# Nanobody substitutions against a Kaistia phage tail assembly chaperone

Target, the Kaistia phage tail assembly chaperone (possibly one domain of it): MKLANLKIDSARLEHGDWVGDIPGLGDIRLRVRGLGNDDYRRRQSELSAALPRHLRKEPAEQDKILNTLIVETLLEGWEKVEADDGKPLAFTRENVLAILSDPDMRAFSDGVIWAAGAVSERRKSDLDDDAGN

Starting nanobody, numbered sequentially along the chain: QVQLQESGGGLVQAGGSLRLSCAASAADITFFAMGWYRQAPGKERAAAAAAFSSGILAAADSVKGRFTISRDNAKNTVYLQMNSLKPEDTAVYYCAALDILTSPRFYWGQGTQVTVSS

Modelled complex:
Amino acid sequence: MKLANLKIDSARLEHGDWVGDIPGLGDIRLRVRGLGNDDYRRRQSELSAALPRHLRKEPAEQDKILNTLIVETLLEGWEKVEADDGKPLAFTRENVLAILSDPDMRAFSDGVIWAAGAVSERRKSDLDDDAGN
Amino acid sequence: QVQLQESGGGLVQAGGSLRLSCAASAADITFFAMGWYRQAPGKERAAAAAAFSSGILAAADSVKGRFTISRDNAKNTVYLQMNSLKPEDTAVYYCAALDILTSPRFYWGQGTQVTVSS
């Protein structure tokens, strides 16, 4: 294996990249930062430390931490997200929070995390899904 | 921590089927998001299907209707049933595990080659 093939793309990890074909999200495209970016690592540690130890493995508390991490450290934009009337839904903090607060929208948060994982594994030599090549 | 071992890959004619297995050890997968990624030559590793700890099972749109993921937590194993295979499905298929409580990254198997001849 060439040493250069081990290099990750830190710029995409820290500043985001576009991902499509996300399981559960149909034709939606998301701009996401990679899992383990500097903000993600810091905030995950802070949020976990703020929980009493007996709650740290509780699914509801994990979901709250995850949603906070999505908003603050992962999700940067979207395309092809539509309101119920078929019109494009603008990417805003208010709209993101409305989706994340809905317990029936678990597919969205699951999809964001899965997409962020894909970004974190990208190499500088890999093709990506943005226009920049 | 979690260790993943894929099996079931191979050479198959277009239109054929394969079933991939991913046996996990050193951790209980019940609380992991599990899934399959694939990487074709010269391409980025891309999600194919996911079995989330929430119970949601989903496939990427590119393989929807053809690939079905399942998990058997009692056997600590995840499966990918691949039907109606096409030459563009040729790739190394990786089992993946994510435990959002412990690591900001995926744990990966070594991969299994799937080759679909036309």

Nothing here has been tested in an assay; all structures and effects on binding are model predictions.

## A50Y, S54G and F106Y

True or false: these substitutions strengthen binding.

Prediction: False; binding gets much weaker, and the starting design remains the reference.

In the starting binder, A50 (CDR2) and F106 (CDR3) both lie against target W114, while S54 (CDR2) hydrogen-bonds to target D110. Larger side chains may crowd W114, and glycine has no hydroxyl for D110, but the variant cannot be placed reliably enough to tell.

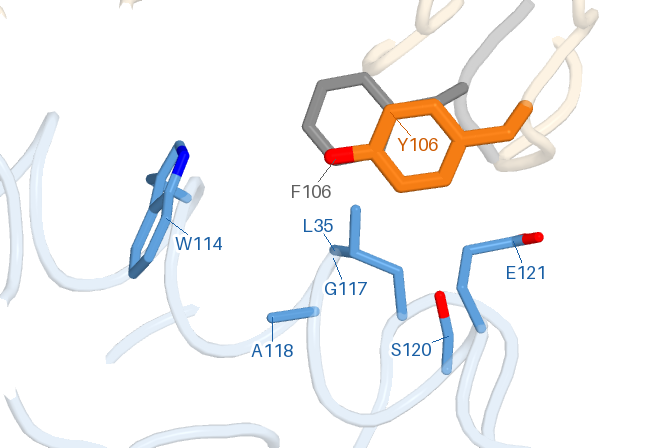
F106Y near target L35, W114 and G117, with the old side chain gray, the new one orange and target residues blue. Only one of the repeated predictions is pictured each time, with dashes for its possible hydrogen bonds; the text follows the consensus of the predictions, so the two can differ.

## A96E and L101T

If these CDR3 substitutions were made, would binding suffer?

Prediction: Yes, it would suffer. The reference stays.

Binder A96 only grazes target W114, and its replacement brings a negative charge near target E121, which probably repels it. The shorter T101 gives up leucine's packing against target Q62.

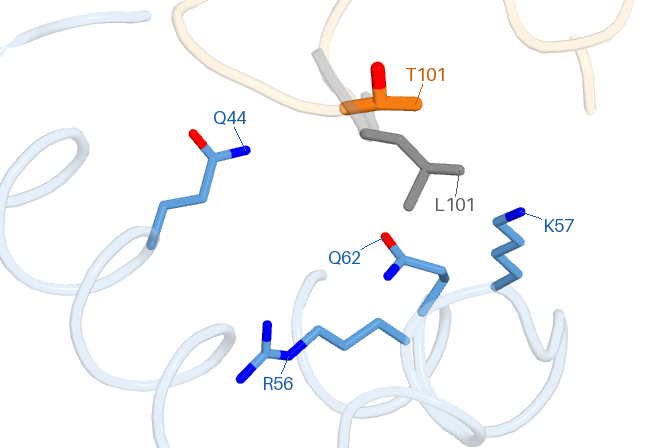
L101T near target Q44, R56 and Q62.

## F52Y and R105G

Does this pair help or harm binding?

Prediction: It helps, and the variant becomes the reference.

In CDR2, Y52 keeps phenylalanine's packing on target D110 and W114 and adds a hydrogen bond to the backbone of target P23. In CDR3, an arginine with no steady contact becomes a glycine that brushes target L35. The added hydroxyl or a freer loop could each contribute.

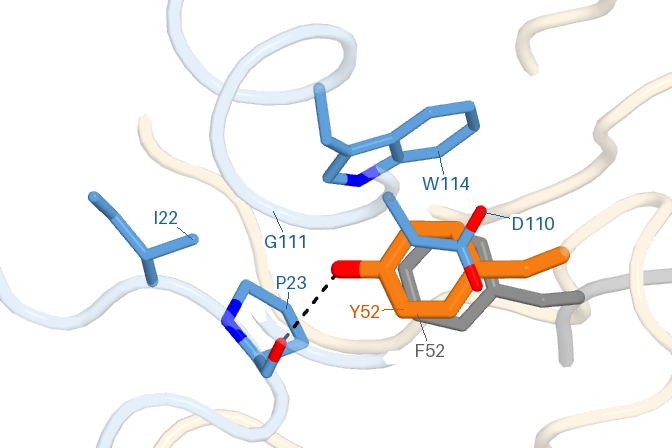
F52Y near target P23, D110 and W114.

## S54F and P104I

True or false: this pair improves binding.

Prediction: False; binding is essentially unchanged, and the reference is kept.

Binder F54 still rests on target R106 but lacks serine's hydrogen bond to D110. In CDR3, I104 loses proline's backbone bond to target G36. New backbone bonds from binder S53 to target D110 and binder T102 to target Q44 may compensate.

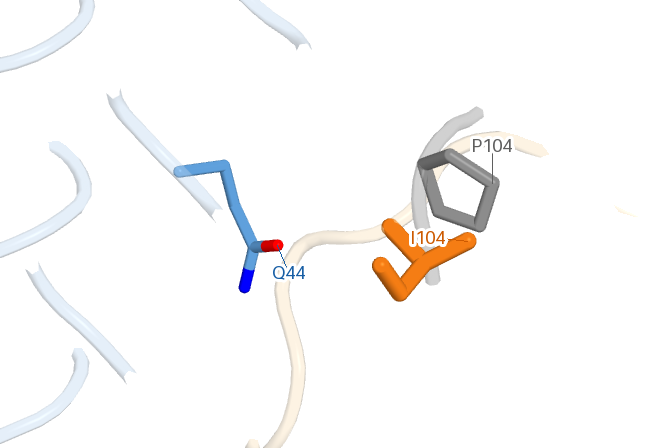
P104I near target Q44, with the old binder laid onto the new pose.

## F32Y and I100T

Would binding suffer with these substitutions?

Prediction: No, it would actually improve. Both are carried forward.

Binder position 32, in CDR1, makes no steady contact with either side chain. In CDR3, T100 gives up isoleucine's packing on target L66 but has backbone hydrogen bonds to target Y40 as well as Q44. Binder L98 also settles against target I113 and W114, so the loop may be better seated.

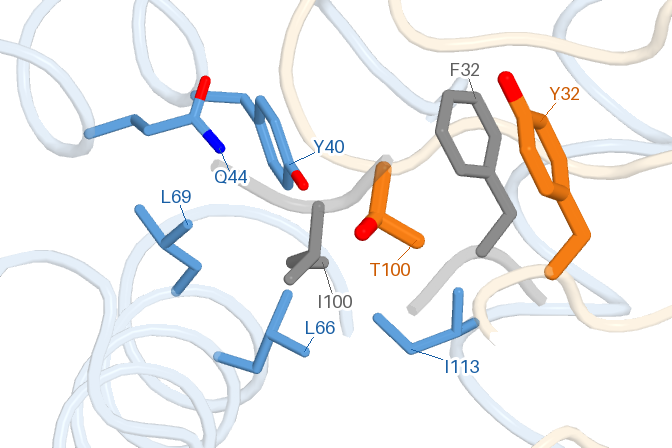
I100T and F32Y, shown with target Y40, Q44 and L66.

## Y52F, T100I and F106L

Do these substitutions help or harm binding?

Prediction: They harm it greatly. The reference is unchanged.

Without its hydroxyl, binder F52 cannot bond to the backbone of target P23. Binder I100 regains target L66 but drops the bond to Y40. The smaller L106 of the binder touches target L35 and G117 but loses W114 and E121.

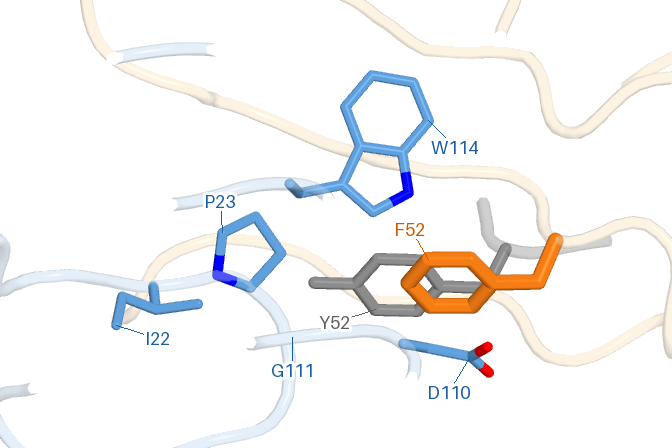
Y52F near target P23, D110 and W114.

## Y52F and T100I

True or false: these two substitutions alone strengthen binding.

Prediction: False; binding gets far weaker, so the reference stands.

A large drop therefore occurs even with binder F106 intact. Here binder I100 keeps both backbone bonds and packs on target L66, while F52 again lacks the bond to target P23. That missing bond is a plausible cause, though it is not tested alone.

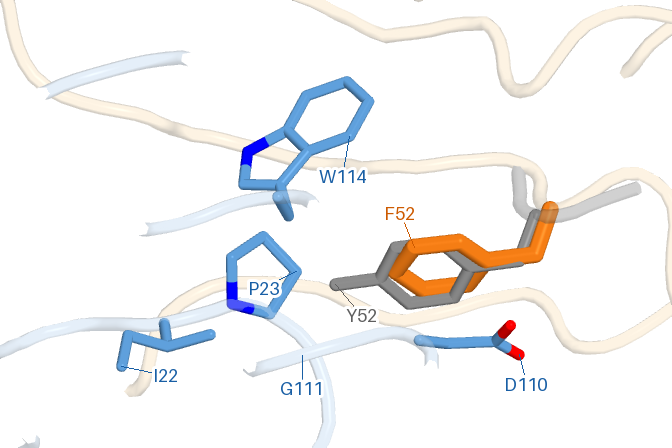
Y52F beside target I22, P23, D110 and W114.

## T100L and L101M

If this CDR3 pair were substituted, would binding suffer?

Prediction: Yes, it would weaken, and neither is kept.

Binder L100 retains the backbone bonds to target Y40 and Q44 and adds packing on L66 and I113. Binder M101, like leucine, only skims target Q44 and Q62. Apart from binder P104 leaving target G36, the contacts offer little explanation.

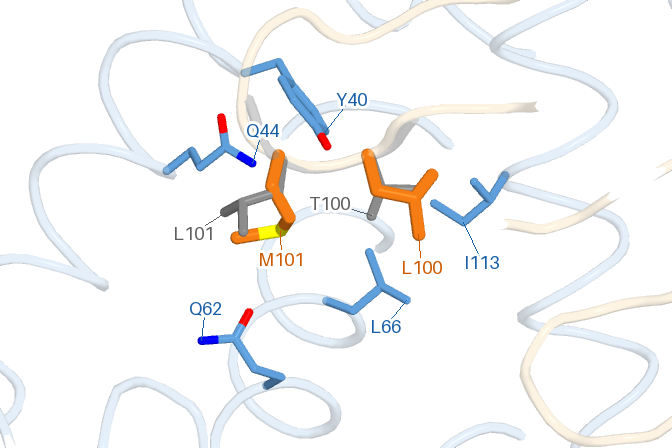
T100L and L101M near target Y40, Q44, Q62, L66 and I113.

## S54K, G105V and F106I

Is this combination a help or a harm to binding?

Prediction: A harm. The reference remains.

Binder K54 trades serine's hydrogen bond to target D110 for packing on target R106, another positive residue. Binder V105 makes no steady contact, and I106 touches only target L35, where phenylalanine covered W114, G117 and E121. A branched side chain may cover that helix surface less well than a ring.

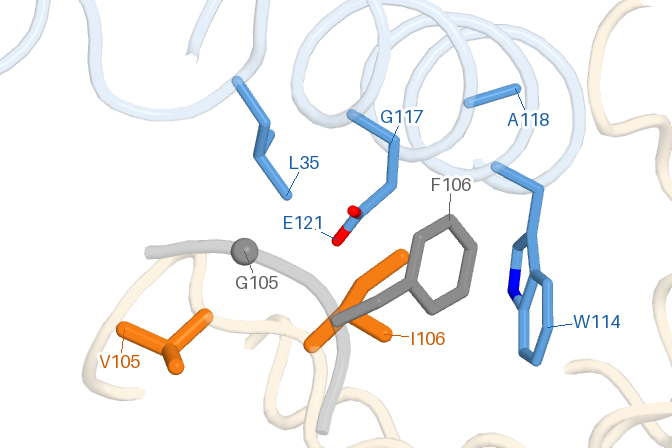
F106I and G105V near target L35, W114, G117 and E121.

## M34F and P104V

True or false: this pair makes binding stronger.

Prediction: False; binding weakens, and the variant is set aside.

Binder position 34, in CDR1, hardly reaches target W114 either way. Binder V104 keeps target G36 and gains a backbone bond to S120, but loses proline's contacts with L35 and Y40. Binder T100 also loses both backbone bonds, suggesting that proline helps shape this loop.

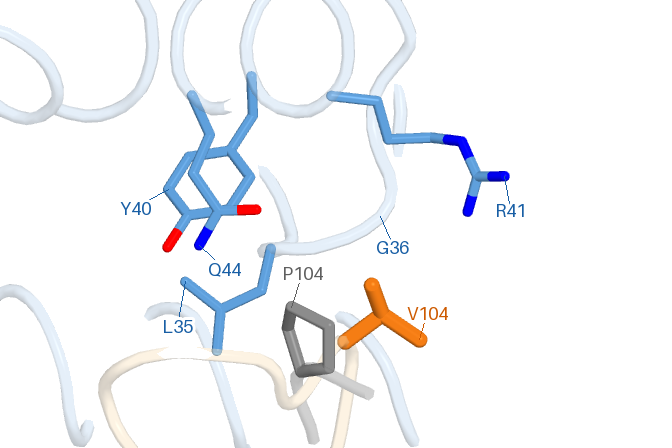
P104V near target L35, G36 and Y40.

## L101I and F106P

Would these CDR3 substitutions cost the design any binding?

Prediction: Yes, binding would suffer. The reference holds.

Binder I101 packs on target Q62, I65 and L66, a closer fit than leucine's. However, binder P106 contacts only target L35, abandoning W114, G117 and E121. Losing the aromatic ring may outweigh the added packing.

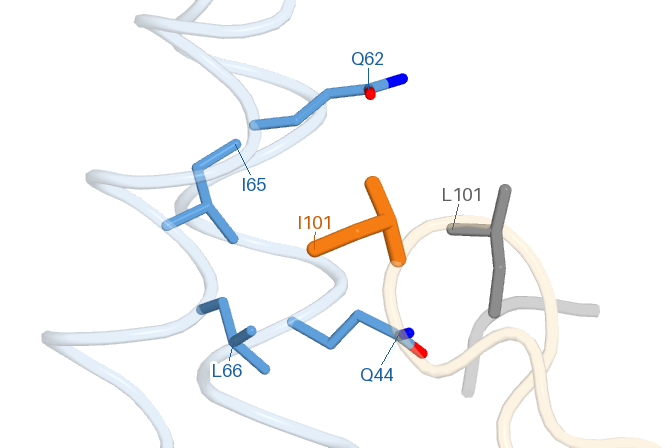
L101I near target Q62, I65 and L66.

## I56N and G105P

Does this pair help binding or harm it?

Prediction: It harms binding and is not carried forward.

In CDR2, N56 exchanges packing on target R106 and A107 for a hydrogen bond to D110. Binder P105 touches target L35, G117, S120 and E121, much more than glycine did. Yet binder L98 and P104 both leave target L35, and T100 loses its bond to target Q44, so a stiffer loop may displace useful contacts.

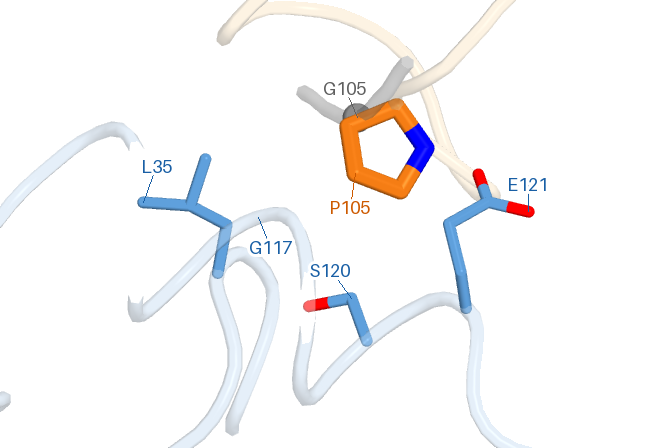
G105P near target L35, G117, S120 and E121.

## A50P and Y52F

True or false: these CDR2 substitutions strengthen binding.

Prediction: False; binding falls sharply. The reference stays.

Binder P50 keeps target W114 but loses P23, F52 has no steady contact at all, and S54 loses its bond to target D110. Proline may distort the strand leading into CDR2, compounding the removal of tyrosine's hydroxyl.

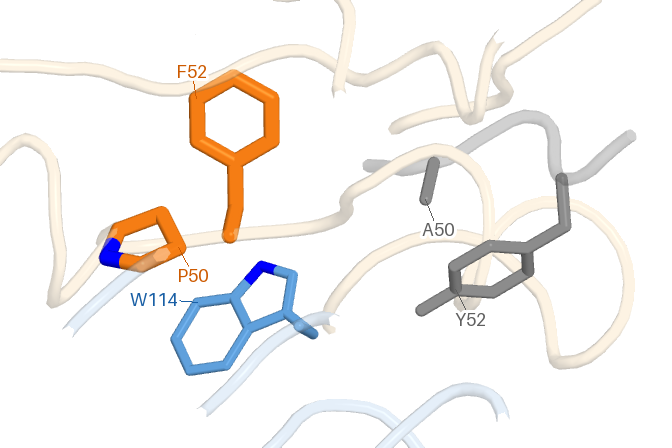
Y52F and A50P near target W114, with the old binder laid onto the new pose.

## Y52I and P104R

If these substitutions were made, would binding suffer?

Prediction: Yes, severely. The reference is retained.

The binder shifts on the target. Its I52 keeps only target D110, losing the bond to P23 and the packing on W114. Its R104 lies against target Q44 instead of L35, G36 and Y40. Both CDR2 and CDR3 thus lose footholds, which may explain the movement.

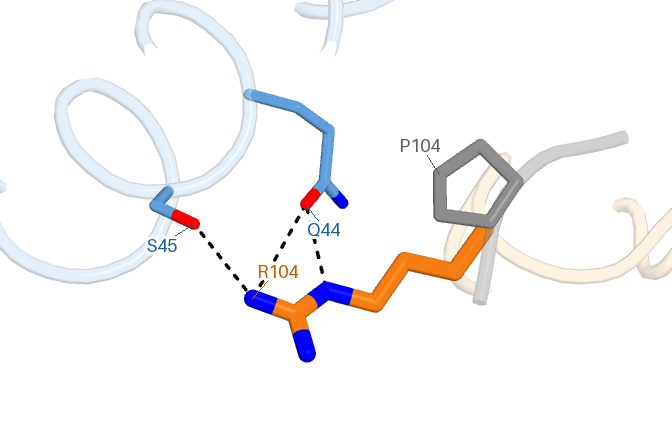
P104R near target Q44 and S45, with the old binder laid onto the new pose.

## F31L, Y52N and T100I

Do these substitutions help or harm binding?

Prediction: They help, and this variant is the new reference.

The pose shifts here too. Binder N52 gives up target P23 and W114 but hydrogen-bonds to D110, whose carboxylate suits an amide donor. Binder I100 loses the bond to target Y40, keeps that to Q44, and packs on hydrophobic L66 and L69. Position 31, in CDR1, has no steady contact before or after.

No single substitution can be credited, but neither a ring at 52 nor threonine at 100 appears essential.

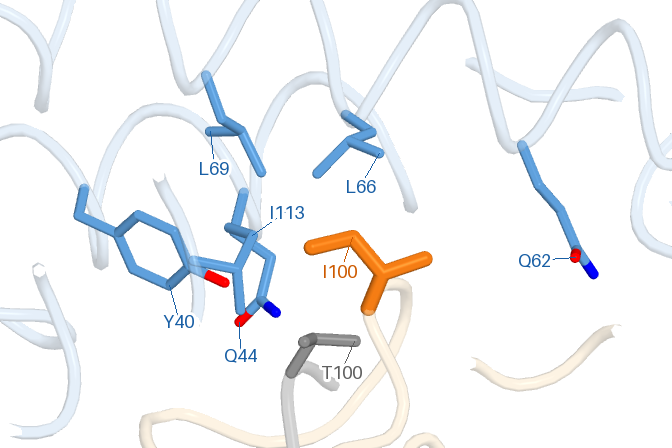
T100I near target Y40, Q44, L66 and L69.

## N52H, A58Y and I100T

True or false: this combination improves binding.

Prediction: False; binding gets much weaker, and the reference stands.

Binder H52 hydrogen-bonds to target R106 instead of D110. In CDR2, Y58 extends beyond alanine's contact with target P23 to G24 and A107, and bonds to D110. Binder T100 regains the bond to target Y40 but loses L66 and L69, while L101 loses target S48 and R56. A bulkier CDR2 may unsettle the pose, and threonine's value may depend on its surroundings.

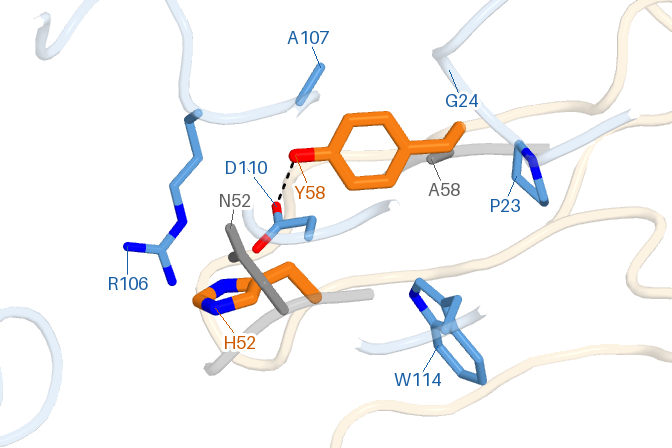
A58Y and N52H near target P23, G24, R106 and D110.

## A50S, A51L and A59D

Would binding suffer with these CDR2 substitutions?

Prediction: Yes, by a wide margin. None is kept.

The pose moves, with binder S50 and L51 leaving target W114 and bonding to D110, the leucine through its backbone. Binder D59 loses alanine's backbone bond to target G24, and binder A33 and Y37 also lose contacts with W114. The new polar bonds seem a poor exchange for covering that tryptophan.

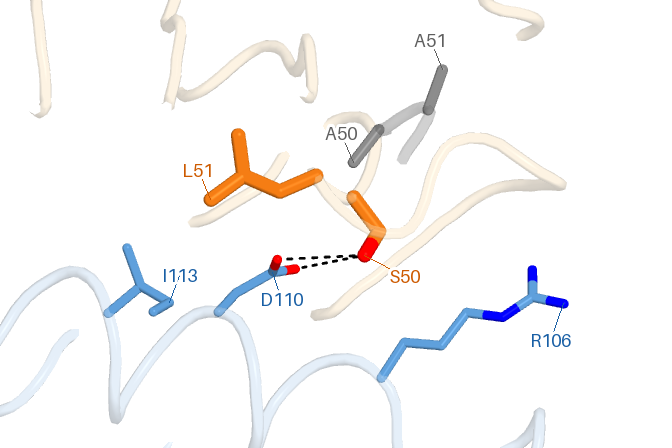
A50S and A51L near target R106, D110 and I113, with the old binder laid onto the new pose.

## A59L, D99G and F106N

Do these substitutions help or harm binding?

Prediction: They harm it greatly, leaving the reference in place.

In the reference, binder A59 bonds to the backbone of target G24, D99 (CDR3) grazes target Q44, and F106 packs on target L35, I113, W114 and G117. Small, polar asparagine seems ill suited to that largely hydrophobic patch, but no dependable pose emerges to show what changes.

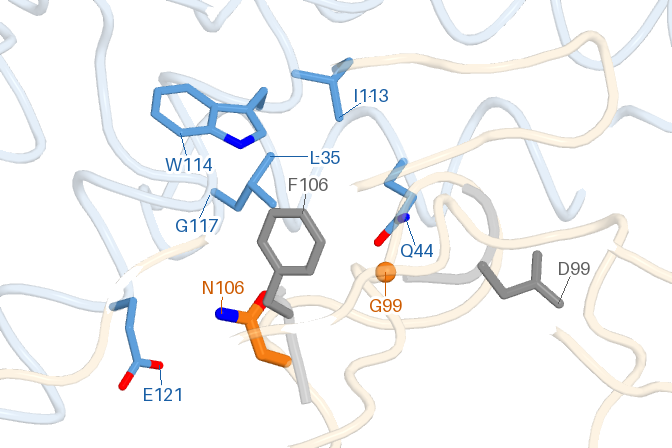
F106N and D99G near target L35, Q44, I113, W114 and G117.

## The resulting design

The best design overall is the reference established by F31L, Y52N and T100I: QVQLQESGGGLVQAGGSLRLSCAASAADITLYAMGWYRQAPGKERAAAAAANSSGILAAADSVKGRFTISRDNAKNTVYLQMNSLKPEDTAVYYCAALDILTSPGFYWGQGTQVTVSS

It differs from the start by F31L, F32Y, F52N and R105G, with I100 restored. It is predicted to bind far better, with a confidently modelled interface.

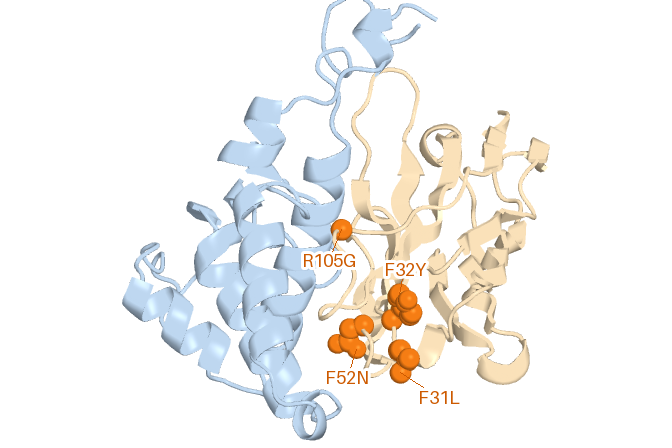
The final complex, with the target pale blue, the binder pale orange and side chains that differ from the start as orange spheres.

## What this target wants from a binder

The predictions favor covering target W114 with small residues at binder 33 and 50 and phenylalanine at 106, which also reaches target L35, I113 and G117. Every variant replacing binder F106 or A50 fares worse, though always with other substitutions present.

At binder 52, they favor tyrosine bonding to the backbone of target P23 or, in the final pose, asparagine bonding to D110. Hydrogen bonding alone is no guarantee, as the histidine variant shows.

In CDR3, the favored design has hydrophobic L98 on target L35, I100 on L66 and L69, and L101 on R56 and Q62, with backbone bonds to target Q44 and S48. It also keeps P104 and G105.

The framework supplies much of the polar interface. Binder Y37 bonds to the backbone of target W114, E44 pairs with target R12 and R122, and R45 and W108 engage target E121. Binder Q39 bonds to target D126, and D61 and S62 to target D21.

The predictions argue against an acid near target E121, bulk at binder 58 or replacement of A59, and new prolines at binder 50, 105 or 106, although none is tested alone. Extra contacts at one position often fail to improve predicted binding when neighboring residues lose theirs.